A histidine sits at the end of a helix on the target, a DUF86 domain-containing protein from Cytophagales. Beside it runs a mostly nonpolar strip of helical surface, with lysines and charged loops around its edges. A 79-residue helical minibinder is modelled against this site.

Target sequence: MDELLKAKLNTIETCLSWIKEQHQSGEWHENALVRKELLLNLEKACQASIDCTSQVISLKNFTPPKLAKEGFDMLENLGVVDRELSNHLKKMLAIRGLVSHDEKVKPAMIESFIINEVGCLGEFCRAIKKV

Starting binder sequence: MSLKDSLREFFRENIDKTREEQKENTEEFAEEHGFTEKQQELLFHLVQNEDMREIIADFLEDDEFFELVEEVIEDAGED

Structure prediction before any mutation:
Amino acid sequence: MDELLKAKLNTIETCLSWIKEQHQSGEWHENALVRKELLLNLEKACQASIDCTSQVISLKNFTPPKLAKEGFDMLENLGVVDRELSNHLKKMLAIRGLVSHDEKVKPAMIESFIINEVGCLGEFCRAIKKV
Amino acid sequence: MSLKDSLREFFRENIDKTREEQKENTEEFAEEHGFTEKQQELLFHLVQNEDMREIIADFLEDDEFFELVEEVIEDAGED
């Protein structure tokens, strides 16, 4: 497996593992610092998936598109991810965009971000490993 | 009509318009709904930003997504 791609997958998996642990523990409900770290890890994993997508597209001798959404569309067209996963990844991007523009993110929104991202990025990593 | 439904209609009507039209329509929407300056700025960003408008266009019929949009915009008015 390409070394850059392997590094990005490791970043995603490390972030997801930490996010799952914090979500299950419930500590983030009482600790604003943990909530802030959750948001940083969610963003880091999301960006790493975009970077993975660009690398896969480049390895297949195509030009990675400018927009992250178009990158996931291209993975779907290439058969790397199915339509359901592609749509889920695009919803993750939408939530990321909404959250990143909110100066004060409420716990319910953070939990929505966790649930959507953990689900789709777990499947994304499995799909990329089969490439 | 709920704010969620009004927002969906706003996006449906405005994502393909020029930046100037989007700005004018955002100002009108904000005045009609009593939006703060921050809420107006956020709404304008969502409709004119190349990344966000393309994503939102895919989810125009997704009620759960527009519940989140509504929540984020309402939160911006409280801060």

Every structure and outcome here is computed, and none has been checked by experiment. Each trial makes several swaps in the binder and is compared with the working design, the best so far. Swaps carry forward only when the trial improves on it.

## Trial 1: Around helix 4

Asp51Phe + Asp58Val + Phe59Tyr greatly reduces predicted binding. Beforehand, the binder's Asp51 grazes target Leu67, Asp58 forms salt bridges with target Lys69 and Lys90, and Phe59 rests against target Lys90 and Lys91. The variant cannot be placed reliably. Removing acids near lysines may hurt, but no single swap can be blamed.

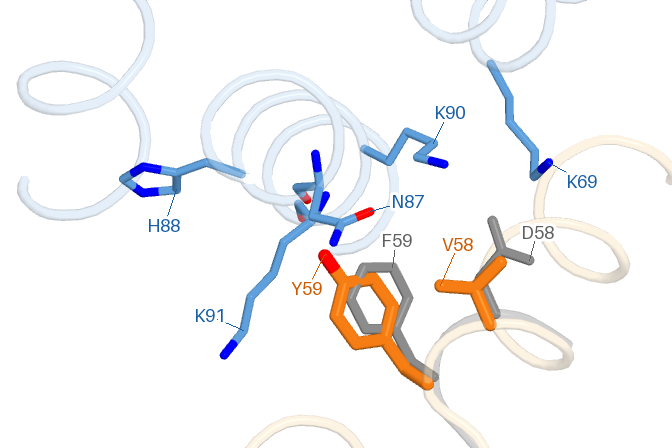
Phe59Tyr and Asp58Val overlaid on the earlier pose near target Lys69, Lys90 and Lys91, with old side chains gray, new ones orange and target residues blue. These views use one predicted model apiece and draw its polar contacts as dashes; the description keeps to bonds found in a majority of the models.

## Trial 2: Charge reversals

With Lys38Glu + Glu54Arg, predicted binding is essentially unchanged. Binder position 38 gives up its salt bridge to target Glu103. On helix 4, Arg54 keeps the contact with target Lys69, adds Leu67 and pairs with Glu70. The gain may offset the loss, or these charges may matter little.

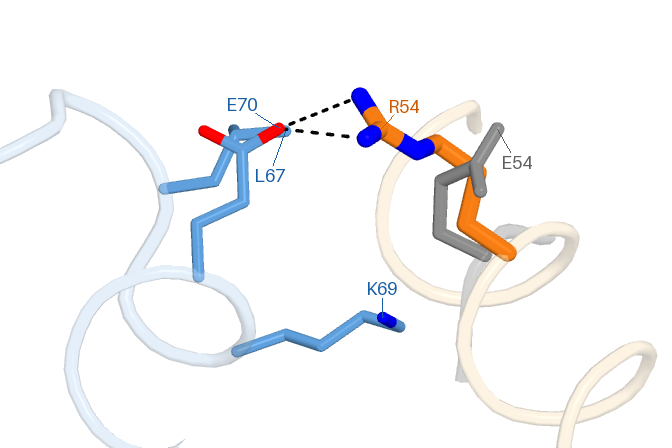
Glu54Arg beside target Leu67, Lys69 and Glu70.

## Trial 3: Helices 3, 4 and 5

Predicted binding is greatly improved by His45Ala + Met52Leu + Asp75Asn. Ala45 largely withdraws from target His101, which the binder's Leu46 now reaches. Leu52 covers target Ala94 as well as Gly97. Asp75 paired with target Lys106 but sat close to the like-charged Asp102; neutral Asn75 hydrogen-bonds to both, and to the backbone of target Lys104.

Relieved repulsion and closer packing are plausible causes, though the credit is shared. The gain comes even though the binder's Asp58 and Glu64 lose their salt bridges. This becomes the working design.

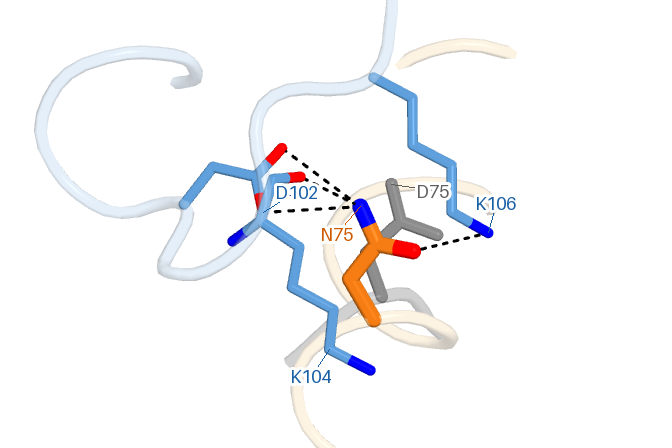
Asp75Asn among target Asp102, Lys104 and Lys106.

## Trial 4: Helices 4 and 5

Ile56Leu + Phe59Tyr + Asn75Arg leaves predicted binding sharply reduced, with no dependable pose. The binder's Ile56 only brushed target Leu98, whereas Asn75 was hydrogen-bonded into the target's loop. A long, positive arginine may fit poorly between Lys104 and Lys106 there, although Tyr59 is again a suspect.

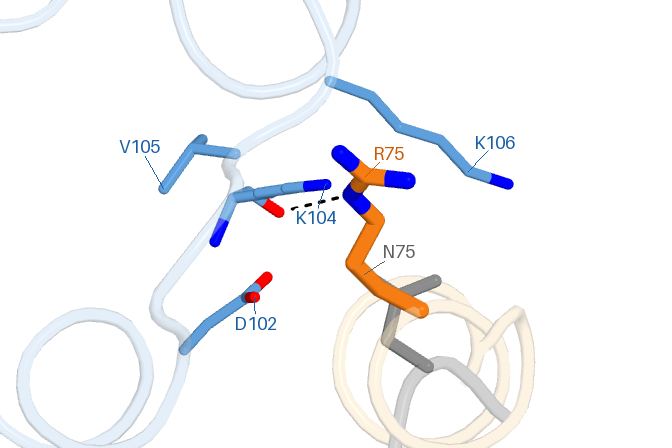
Asn75Arg near target Asp102, Lys104 and Lys106.

## Trial 5: Two glutamates

Predicted binding holds about level with Ala45Glu + Asp51Glu. Glu45 restores contact with target His101. In the binder's loop, Glu51 still touches target Leu67 and hydrogen-bonds to the backbone of target Ala68 and Lys69. The added contacts bring no clear benefit, and neither swap is kept.

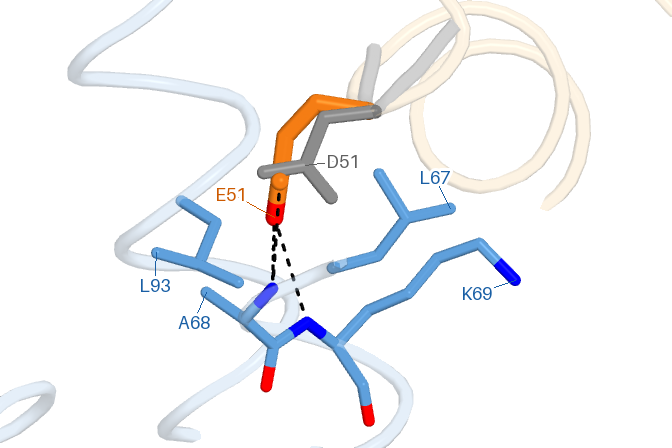
Asp51Glu beside target Leu67, Ala68 and Lys69.

## Trial 6: The face of helix 4

After Ile55Met + Ile56Val + Phe59Gln, predicted binding is much reduced, and the binder has no trustworthy placement. Its Ile55 had nestled against target Lys69, Leu93 and Ala94, next to Phe59. Lysines have long hydrocarbon stems that suit nonpolar partners, so flexible methionine and polar glutamine may cover this patch less well.

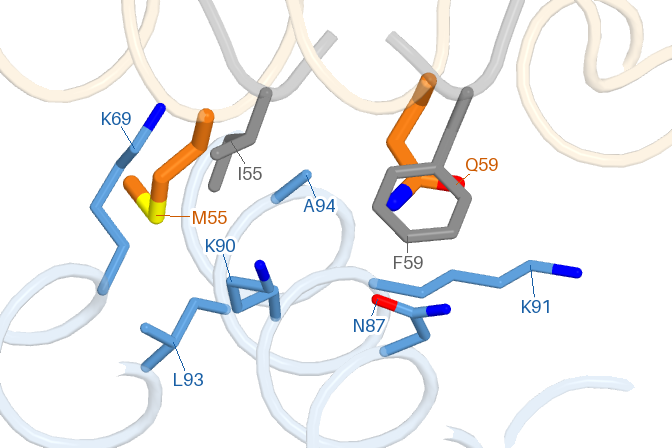
Ile55Met and Phe59Gln near target Lys69, Lys90, Lys91, Leu93 and Ala94.

## Trial 7: Similar side chains

Leu42Met + Leu52Met + Asp62Glu reduces predicted binding by a wide margin. Met42 still meets target His101, but Met52 trades target Ala94 for Leu98, and Glu62 loses the salt bridge Asp62 made with target Lys91. The binder's Phe65 also leaves target Ile95. Shape and reach seem to matter even when the chemistry is conserved.

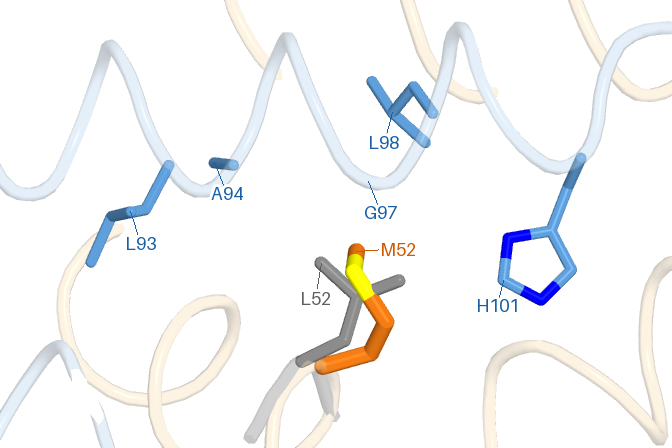
Leu52Met beside target Ala94, Gly97 and Leu98.

## Trial 8: Positions 49, 54 and 68

For Asn49Gly + Glu54Met + Leu68Tyr, predicted binding is heavily reduced. Gly49 loses a faint contact with target His101, and Met54 cannot form Glu54's salt bridge to target Lys69. Leu68 lay against target Ile95, Met109 and Ser112; Tyr68 retains only Met109. The binder's Asn75 also loses hydrogen bonds, suggesting that the bulky ring displaces helix 5.

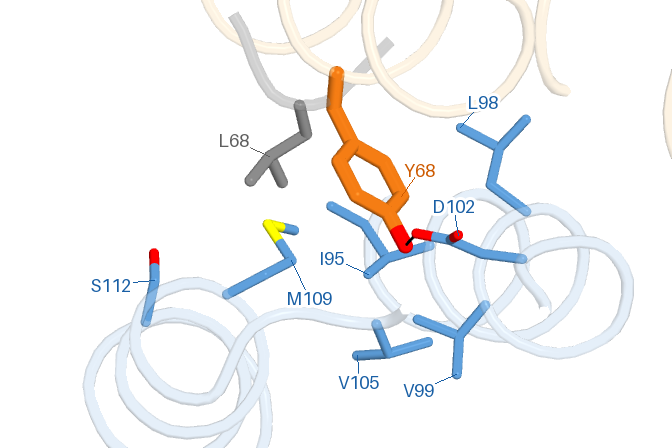
Leu68Tyr near target Ile95, Met109 and Ser112.

## Trial 9: Positions 46, 54 and 62

Leu46Ala + Glu54Arg + Asp62Ser produces a large reduction in predicted binding. Ala46 no longer reaches target His101, and the binder's salt bridges from position 54 to target Lys69 and from 62 to Lys91 disappear. Arg54 was tolerated in trial 2, which points toward the two shortened side chains, although this time it does not pair with target Glu70.

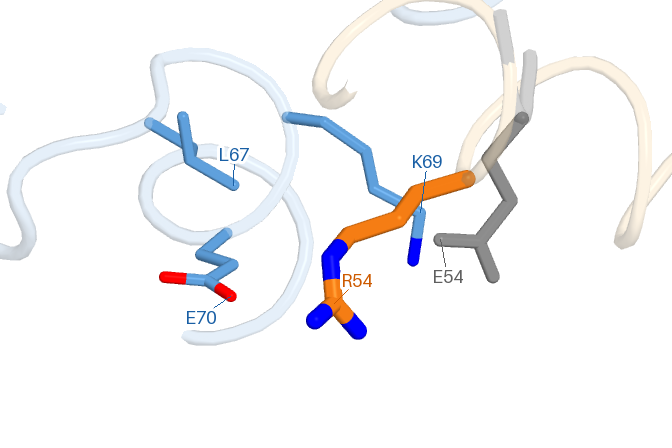
Glu54Arg near target Leu67, Lys69 and Glu70.

## Trial 10: Positions 51, 59 and 69

Predicted binding is strongly reduced with Asp51Ala + Phe59Met + Val69Asn, and no convincing complex emerges. The binder's Asp51 had touched target Leu67, Phe59 the target's Lys90 and Lys91, and Val69 target Leu98. Setting a polar amide against that leucine is probably costly, but the other swaps may contribute.

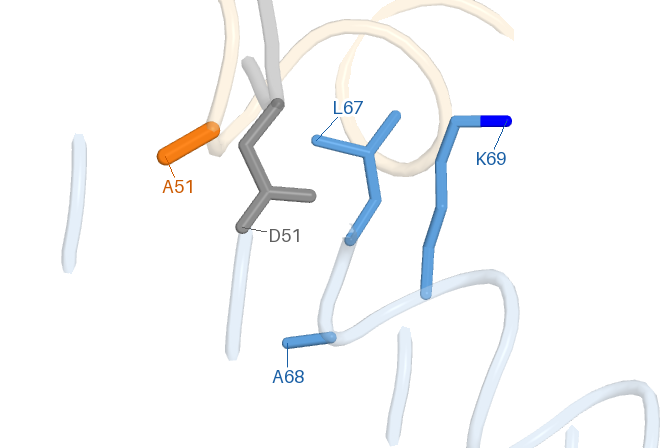
Asp51Ala overlaid on the earlier pose by target Leu67, Ala68 and Lys69.

## Trial 11: Positions 51, 52 and 72

Asp51Leu + Leu52Thr + Val72Trp also reduces predicted binding greatly, leaving the pose uncertain. The binder's loop loses its acid beside target Leu67. Threonine is shorter and more polar than the leucine that covered target Ala94 and Gly97, while tryptophan may be too large where Val72 met target Asp102.

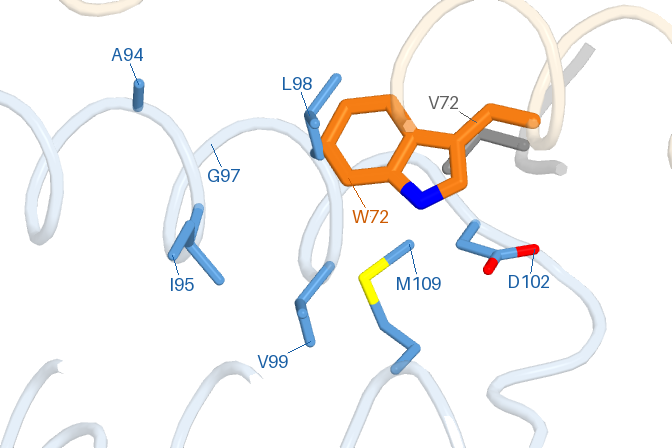
Val72Trp overlaid on the earlier pose near target Leu98, Asp102 and Met109.

## Trial 12: Opposite charges

With Leu52Arg + Phe65Asp, predicted binding is severely reduced. The binder's Leu52 and Phe65 together covered target Ala94, Ile95, Gly97 and Leu98, and the variant finds no reliable fit. Burying a charge means stripping away its water, and this nonpolar strip likely offers nothing in return.

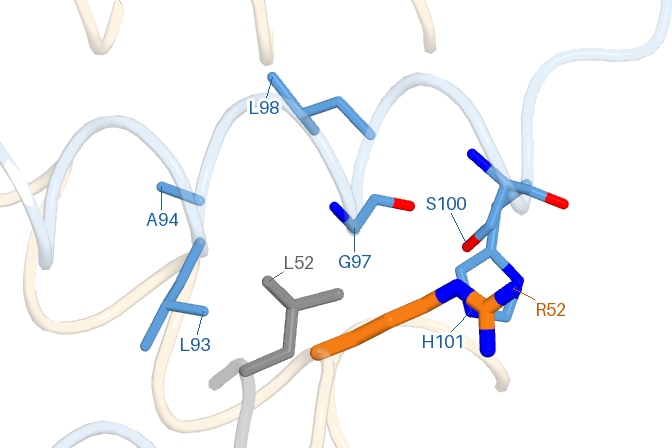
Leu52Arg overlaid on the earlier pose by target Ala94, Gly97 and Leu98.

## Trial 13: Acids and a serine

Leu52Asp + Phe65Glu + Leu68Ser leaves predicted binding far below the working design's, again without a credible pose. Acids now face the same strip, and serine replaces the leucine against target Ile95 and Met109. Read with trial 12, this suggests that the loss of nonpolar cover matters more than the sign of the charge at 52.

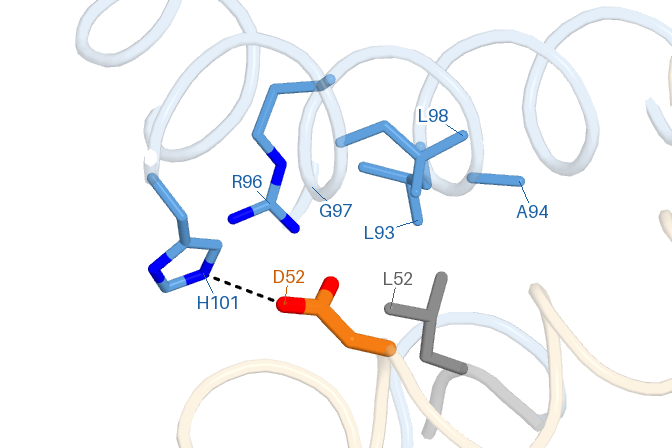
Leu52Asp near target Ala94, Gly97 and Leu98.

## Trial 14: A loop and helix 5

Predicted binding is greatly reduced by Glu50Thr + Val69Ile. In the binder's loop, Glu50 paired with target Lys66 and leaned on Leu67; Thr50 does neither. Ile69 still meets target Leu98, but the binder's Phe65 loses target Ile95 and its Leu68 loses Ser112. Either the missing acid or a nudge to helix 5 could be responsible.

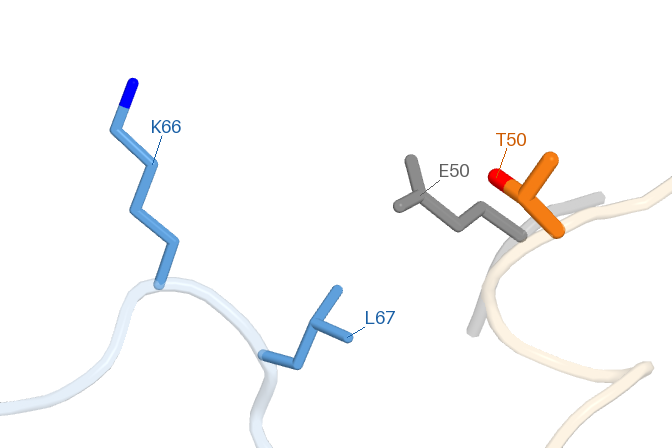
Glu50Thr beside target Lys66 and Leu67.

## Trial 15: Positions 28 and 49

Glu28Lys + Asn49Asp plainly improves predicted binding. Position 28, on the binder's helix 2, has no lasting target contact before or after. Asn49 only grazed target His101, whereas Asp49 hydrogen-bonds to it. A carboxylate is a good acceptor for a histidine NH, making this the likelier cause, though an indirect effect of Lys28 remains possible. Both swaps join the working design.

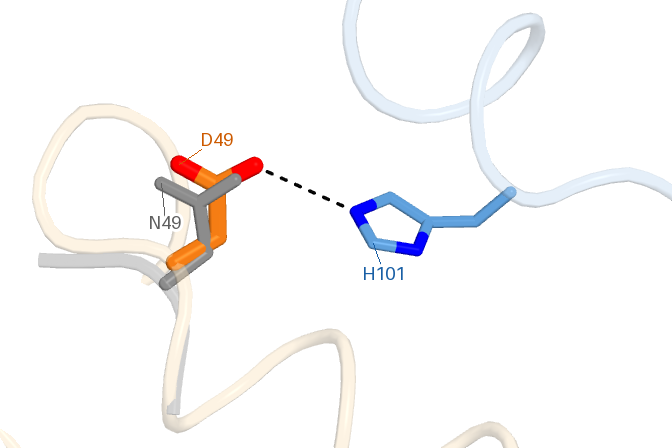
Asn49Asp beside target His101.

## Trial 16: Positions 59 and 71

Under Phe59Leu + Glu71Gln, predicted binding is practically unchanged. Leu59 stays against target Lys91, while the binder's Ile55 takes over the contact with target Lys90. Position 71 remains marginal, near target Lys106. An aromatic ring therefore seems dispensable at 59, but the working design stays as it is.

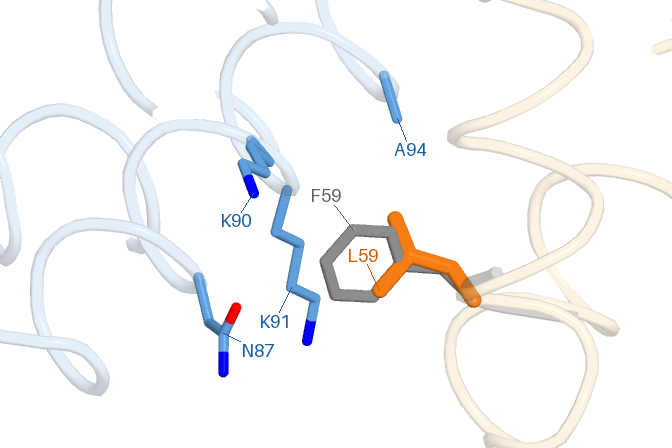
Phe59Leu beside target Lys90 and Lys91.

## Trial 17: Two leucines

Leu52Phe + Leu68Val reduces predicted binding substantially. Phe52 contacts target Leu98 instead of Ala94 and Gly97, and the shorter Val68 keeps target Met109 but loses Ile95 and Ser112. The binder's Asp51 also comes away from target Leu67 and Ala68. Both replacements are nonpolar, so poor fit is the likely problem.

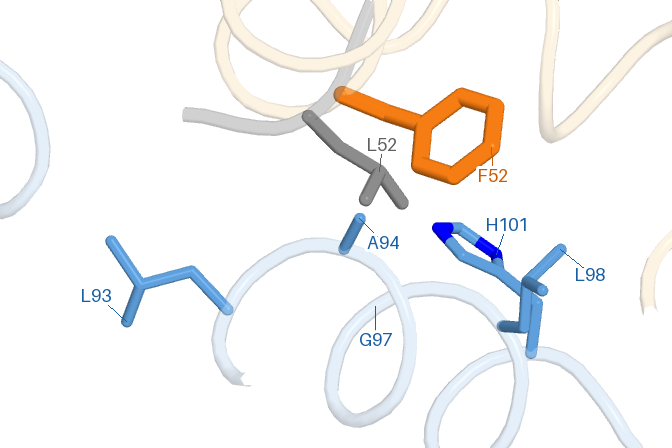
Leu52Phe near target Ala94, Gly97 and Leu98.

## What the target wants

The best design is the one from trial 15, carrying Glu28Lys + His45Ala + Asn49Asp + Met52Leu + Asp75Asn. Its interface is modelled with confidence, and its predicted binding is greatly improved over the start.

Final binder sequence: MSLKDSLREFFRENIDKTREEQKENTEKFAEEHGFTEKQQELLFALVQDEDLREIIADFLEDDEFFELVEEVIENAGED

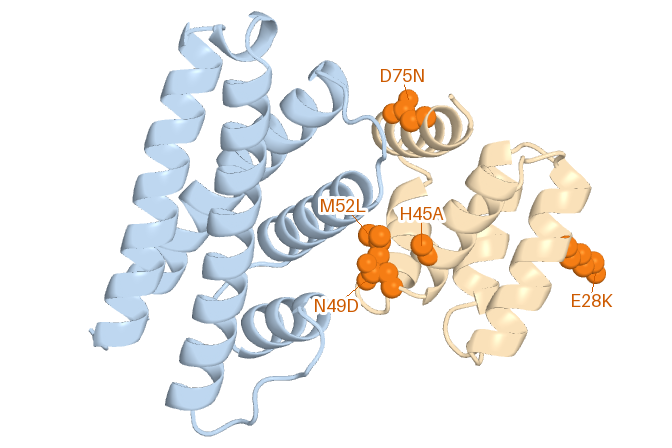
The final complex, with the target pale blue, the binder pale orange and side chains that differ from the start as orange spheres.

The predictions favor a closely fitted nonpolar center. The binder's Leu52, Ile55, Phe65, Leu68 and Val69 cover the target surface from Leu93 to Leu98, extending to Met109. Leucine fares best among the residues tried at 52 and 68, while phenylalanine or leucine serves at 59, against target Lys91.

Around that center, they favor specific polar partners. Target His101 takes a hydrogen bond from the binder's Asp49 and is flanked by its Leu42 and Leu46. Neutral Asn75 suits the target's mixed-charge loop of Asp102, Lys104 and Lys106. Acids at binder positions 50 and 51 sit beside target Leu67, and Asp62 pairs with target Lys91. Positions 38, 45 and 71 appear more forgiving.

They disfavor charged or polar residues in the center, bulkier or shorter substitutes for the leucines at 52 and 68, and removal of the acids at 50, 51 and 62. Because every trial combines swaps, each of these preferences is an inference from the overall pattern.